Minibinder variants against a cyanobacterial 2Fe-2S ferredoxin

The starting design is a helical minibinder of 88 residues that rests mainly through its third and fourth helices on the target, a 2Fe-2S ferredoxin from Cyanophyceae. All structures and changes in binding described here come from computation, not from measurement.

Target sequence: MFVCCQKLLLYMSKTYTVEINHQGTTYTLQVPEDETILNAASATGLDLPTSCGAGVCTTCAALVTEGTVEQADGMGVSPDLQKQGYALLCVAKPLSDLKIETEKEDIVYQAQFGKG

Starting design: SLHEIKLLERMLKKMDLDPEVEEKFRNEFRELYENLLLARSMENYRDLEDFFARLYFHMREKYKNDPEKFEEFKEEMKELMQEVFYNQ

Predicted structure:
Amino acid sequence: MFVCCQKLLLYMSKTYTVEINHQGTTYTLQVPEDETILNAASATGLDLPTSCGAGVCTTCAALVTEGTVEQADGMGVSPDLQKQGYALLCVAKPLSDLKIETEKEDIVYQAQFGKG
Amino acid sequence: SLHEIKLLERMLKKMDLDPEVEEKFRNEFRELYENLLLARSMENYRDLEDFFARLYFHMREKYKNDPEKFEEFKEEMKELMQEVFYNQ
């Protein structure tokens, strides 16, 4: 009991409400500030697109329509697209409450390579 | 295209790889990048992303006890990916 109370005090980090629109269904999660959005979603049984898990590929690309994320390891999305709200959910952590639209890989690909 | 290959070579030389492993990464990158330059398809783009993922995980294991060196690698890989994917 006493050890559990001390560990709870150490784990009282800020959490944010993250609303995810995935394939037309809206899911609401509580995501700690030090947790990636992908991991938090997986923990609730919401299986979002992923591949590398390290921010290198674009498979987990999404659009943050409200709020901000920290994604320093998000190498697969250009800085300009990150400023427009695009994020790699496998490395993105919330800095505020968020609203997110998933499955933006094709849009990111076209923006980074353009139409042929 | 020679510029991006030279950037990879400089990055790999800083990573203290066995010469055989360095050669394999360099040759694989050259082949995949040349394929992307010849045909800008989603398949060729994803093949190159897969290359970067494999390099990332190789170096993460190599530098698991040297986080400063791993951070240096990540910054250099980020620069190379920007040249390969964004400046095309």

Binder residues L36, M42 and Y45 gather around Y109 and F113 on a target helix. Binder Y56, F57, M77 and M81 cover a loop surface formed by target A54, V56 and M75, while binder Y86 lies along the target loop from M75 to S78. Binder R46 and K74 form salt bridges with target E105 and D73, respectively. Each trial makes substitutions in the parent sequence, meaning the best binder design so far, and is compared with it.

Trial 1. Y86R replaces a tyrosine in helix 4 that hydrogen bonds to the target backbone from M75 to S78 and to Q112, and lies against V77, S78 and Q112. Binding is predicted to stay about the same. The arginine finds no lasting contact, but binder S41 and K78 gain backbone hydrogen bonds with target Y109 and A72, which may offset the loss. The substitution is not kept.

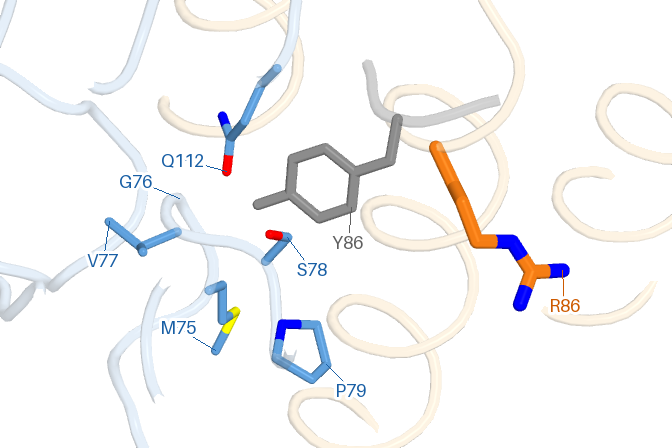
Y86R beside target M75 to P79 and Q112, with the old side chain in gray, the new one in orange and target residues in blue. These views use one predicted model apiece and draw its polar contacts as dashes; the discussion ignores those that don't recur across predictions.

Trial 2. M42L changes a helix 3 methionine that leans on target Y109 and makes a backbone hydrogen bond to it. The predicted stability of the complex is essentially unchanged. Leucine still meets Y109, without the hydrogen bond, suggesting that either hydrophobic side chain can cover this ring. The parent sequence retains M42.

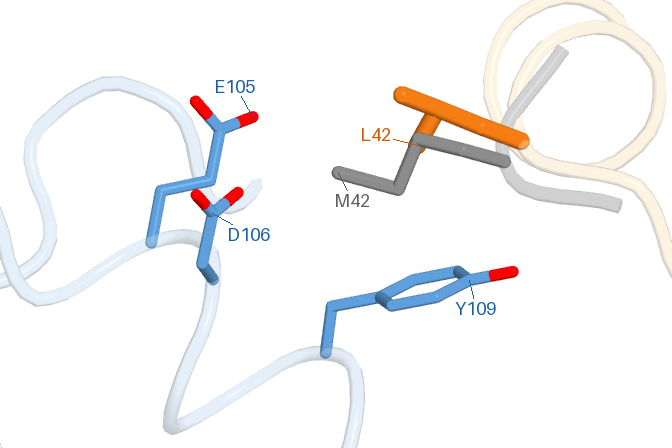
M42L with target E105, D106 and Y109.

Trial 3. A53V enlarges a helix 3 alanine that only grazes target C52 and V56. The variant is predicted to bind better. Valine sits against both residues, and its extra methyl groups probably fill a small nonpolar gap. Elsewhere, binder E49 gains a hydrogen bond to the backbone of target T58. A53V enters the parent sequence.

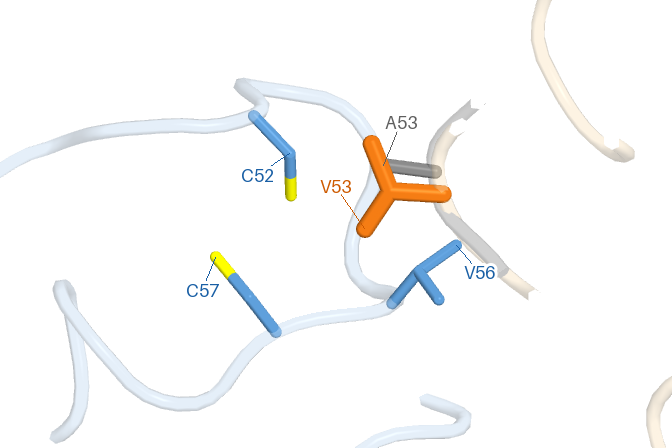
A53V next to target C52, V56 and C57.

Trial 4. R40P replaces an arginine, in the loop before helix 3, that rests on target F113 in the current parent sequence. The substitution is predicted to stabilize the complex. Proline only brushes target Y109 and F113, but binder M42 now reaches target E105 and D106, and binder Y45 hydrogen bonds to target Q112. A stiffer loop may help seat the neighboring helix. R40P is carried forward.

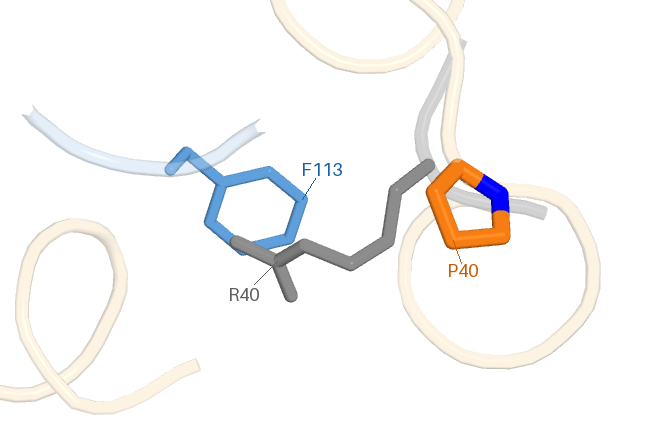
R40P near target F113, with the old binder laid onto the new pose.

Trial 5. Y45S puts a small polar residue in place of the helix 3 tyrosine that lies against target Y109 and F113 and hydrogen bonds to Q112. This is predicted to diminish binding. Serine keeps only the Y109 contact, and its hydroxyl probably sits too close to the backbone to reach Q112. Y45 stays.

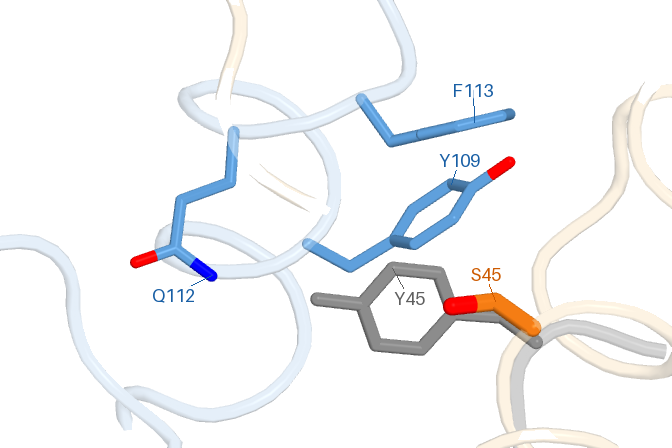
Y45S facing target Y109, Q112 and F113.

Trial 6. F57I exchanges the helix 3 phenylalanine that covers target A54 for a branched aliphatic residue. The variant is predicted to bind worse and is set aside. Isoleucine has no consistent contact with the target, so hydrophobicity alone seems insufficient without the reach and flat face of the ring.

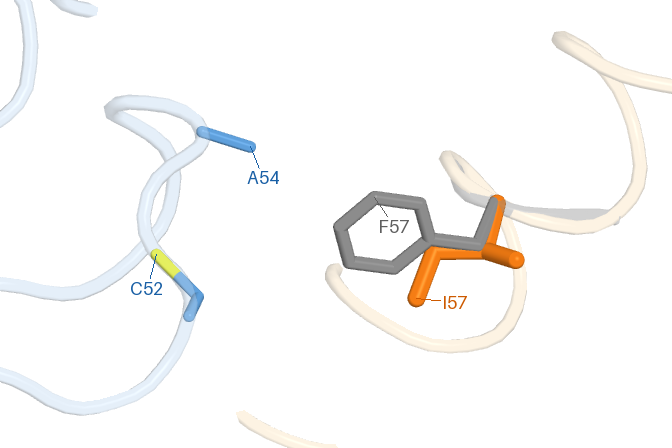
F57I beside target C52 and A54.

Trial 7. Y45L places leucine where tyrosine contacts target Y109 and F113 and hydrogen bonds to Q112. It is predicted to destabilize the complex. Leucine touches both aromatic residues but cannot form the hydrogen bond, and binder M42 loses contact with target E105 and D106. Nonpolar packing apparently does only part of the tyrosine's job, and the parent sequence is unchanged.

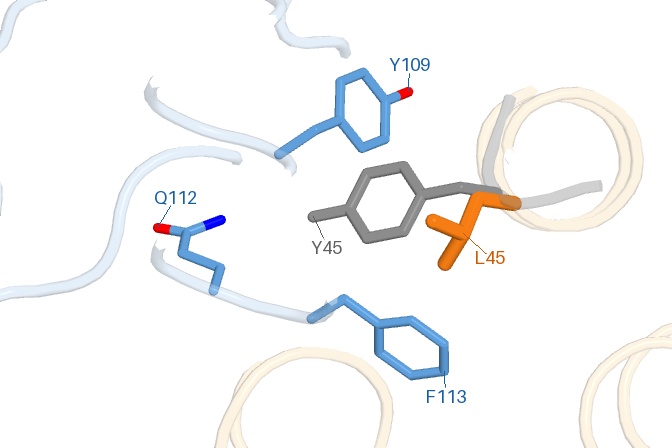
Y45L with target Y109, Q112 and F113.

Trial 8. Y86A removes a ring that, in this parent sequence, rests on target S78 and Q112 and hydrogen bonds to the S78 backbone. The substitution is predicted to diminish binding and is dropped. Alanine hardly reaches Q112, and binder F57 loses its contact with target A54. Lost packing is a plausible cause, though an incomplete one, since arginine also gave up these contacts and was tolerated in the starting design.

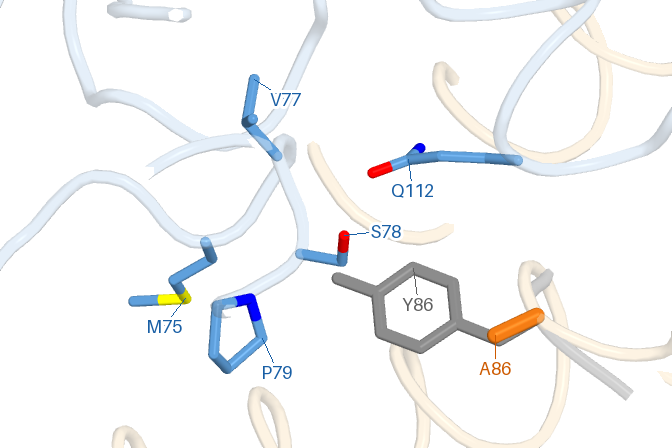
Y86A near target M75, V77, S78, P79 and Q112.

Trial 9. Y45V substitutes a short, branched side chain for the tyrosine that spans target Y109, Q112 and F113. The variant is predicted to bind worse. Valine still contacts Y109 and F113, but the Q112 hydrogen bond is gone, and binder L36 loses F113. As with serine and leucine, the missing polar link is a likely contributor. Tyrosine is retained.

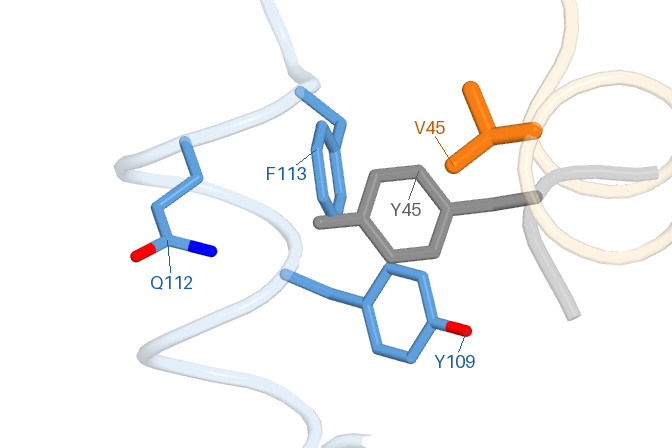
Y45V alongside target Y109, Q112 and F113.

Trial 10. Q82N/Y86F alters helix 4, where the glutamine lightly touches target P79 and the tyrosine contacts target S78 and Q112, hydrogen bonding to the S78 backbone. The pair is predicted to boost binding. Asparagine remains at the edge of P79, while phenylalanine gives up the hydrogen bond and lies across target G76, V77, S78 and Q112. Broader packing may explain the gain, but neither substitution is tested alone. Both join the parent sequence.

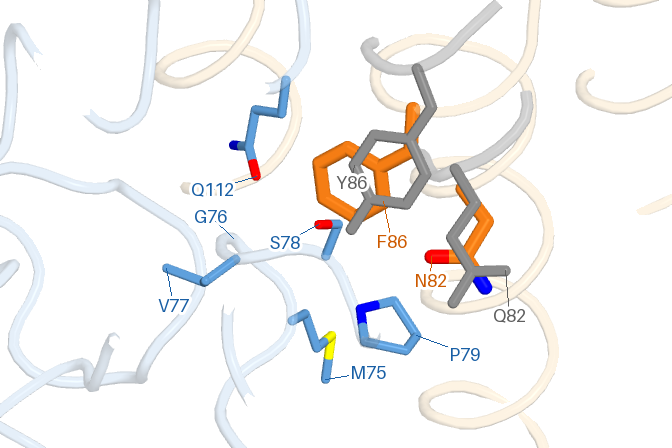
Q82N/Y86F along target M75 to P79 and Q112.

Trial 11. E49K/Y56L changes two helix 3 residues. The glutamate touches target C57 and hydrogen bonds to the side chain and backbone of T58, close to the like charge of E105, while the tyrosine covers target A54, V56 and M75. The combination is predicted to destabilize the complex greatly and is rejected. Lysine bonds instead to the backbone of target G76, and leucine only skims A54 and V56. Losing the T58 bonds, the aromatic cover or both probably outweighs any relief of charge repulsion.

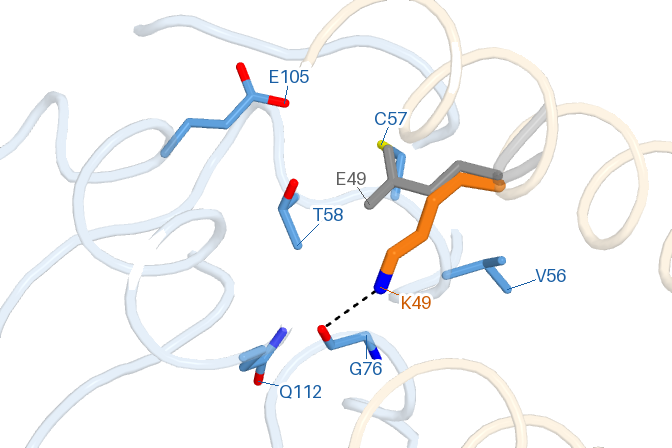
E49K among target V56, C57, T58, G76, E105 and Q112.

Trial 12. F57S/F86W replaces the phenylalanine on target A54 and the one on target G76, V77, S78 and Q112. The variant is predicted to bind far worse. Serine makes no stable contact, whereas tryptophan keeps the old contacts, reaches target P79 and hydrogen bonds to the M75 backbone. Binder L36, S41 and M42 also lose contacts with the target helix. Removing F57 is a likely cost, given trial 6, but the bulkier tryptophan may contribute. Neither is kept.

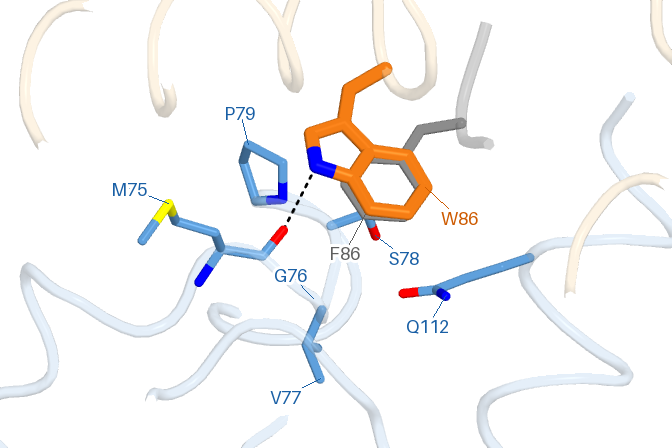
F86W beside target M75 to P79 and Q112.

Trial 13. Y56G/F57I removes adjacent helix 3 rings, the first lying on target A54, V56 and M75 and the second on A54. This is predicted to diminish binding sharply. The variant cannot be placed reliably on the target, so its contacts are unknown. Loss of nonpolar cover is a plausible cause, and glycine may also loosen the helix. The parent sequence stands.

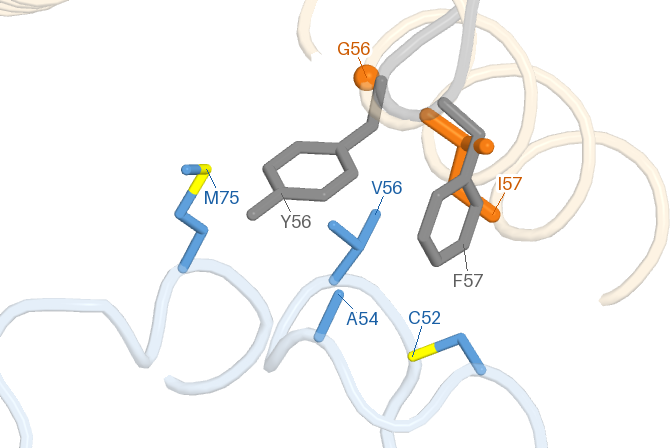
Y56G/F57I laid onto the earlier design's pose, with target C52, A54, V56 and M75.

Trial 14. Y45F deletes just the hydroxyl from the tyrosine that meets target Y109 and F113 and hydrogen bonds to Q112. The substitution is predicted to destabilize the complex severely and is not adopted. The ring keeps both aromatic contacts, which points to the lost hydrogen bond as the cause. The contacts do not explain why the penalty exceeds those of smaller residues, which were tried in an earlier parent sequence.

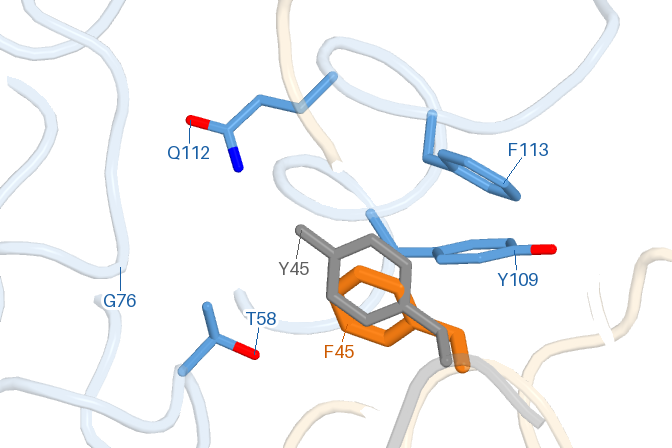
Y45F with target T58, G76, Y109, Q112 and F113.

Trial 15. F85W enlarges a helix 4 phenylalanine that makes only glancing contact with target Q112 and F113. The variant is predicted to bind much worse, and F85 stays. Tryptophan settles against F113, and binder K78 gains a hydrogen bond to the backbone of target A72. These added contacts do not account for the result, though the larger ring may be hard to accommodate.

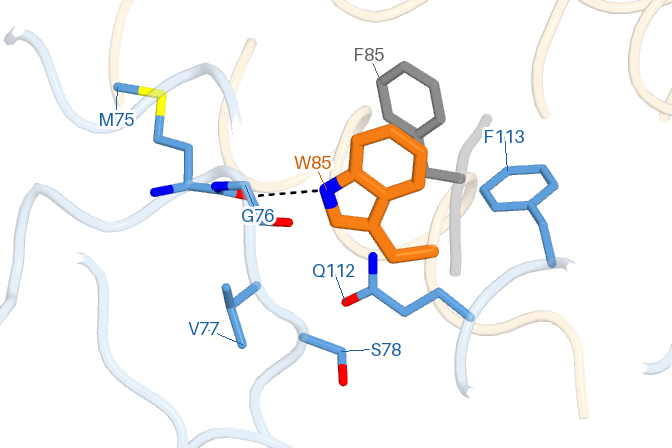
F85W near target M75 to S78, Q112 and F113.

Trial 16. F57K puts a flexible, charged side chain in place of the ring on target A54. It is predicted to diminish binding and is not carried forward. Like isoleucine and serine, lysine holds no persistent contact with the target, suggesting that this small nonpolar patch is better covered by an aromatic face.

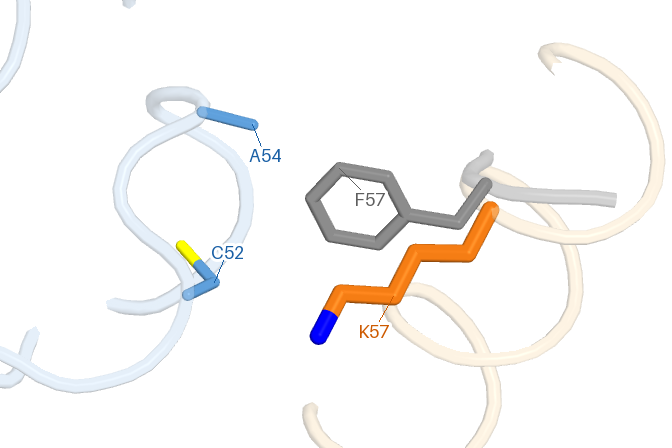
F57K next to target C52 and A54.

The best design overall is the variant from trial 10, which carries R40P/A53V/Q82N/Y86F. It is predicted to bind far better than the starting design, and its interface is modelled with confidence.

Final design: SLHEIKLLERMLKKMDLDPEVEEKFRNEFRELYENLLLAPSMENYRDLEDFFVRLYFHMREKYKNDPEKFEEFKEEMKELMNEVFFNQ

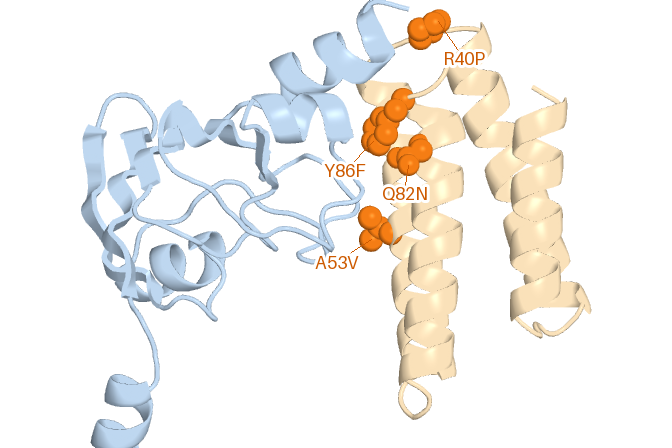
The whole final complex, with the target in pale blue, the binder in pale orange and the side chains of R40P/A53V/Q82N/Y86F as orange spheres.

The predictions favor a binder that covers the target's loops with well-fitted nonpolar side chains. Valine suits binder position 53 against target C52 and V56, and phenylalanine suits position 57 over target A54. Binder Y56, M77 and M81 extend this cover to target M75, while binder E49 hydrogen bonds to target T58. Support for E49 and Y56 comes only from paired substitutions, and M77 and M81 are untested, as are the salt bridges from binder R46 and K74.

Against the target helix, the predictions favor tyrosine at binder position 45, with its ring on target Y109 and F113 and its hydroxyl at Q112. They also favor proline at binder position 40, methionine or leucine at 42, and phenylalanine at 86 together with asparagine at 82. They argue against removing the hydroxyl at 45 or the ring at 57, shrinking 86 to alanine, enlarging 85 to tryptophan, and combining lysine at 49 with leucine at 56.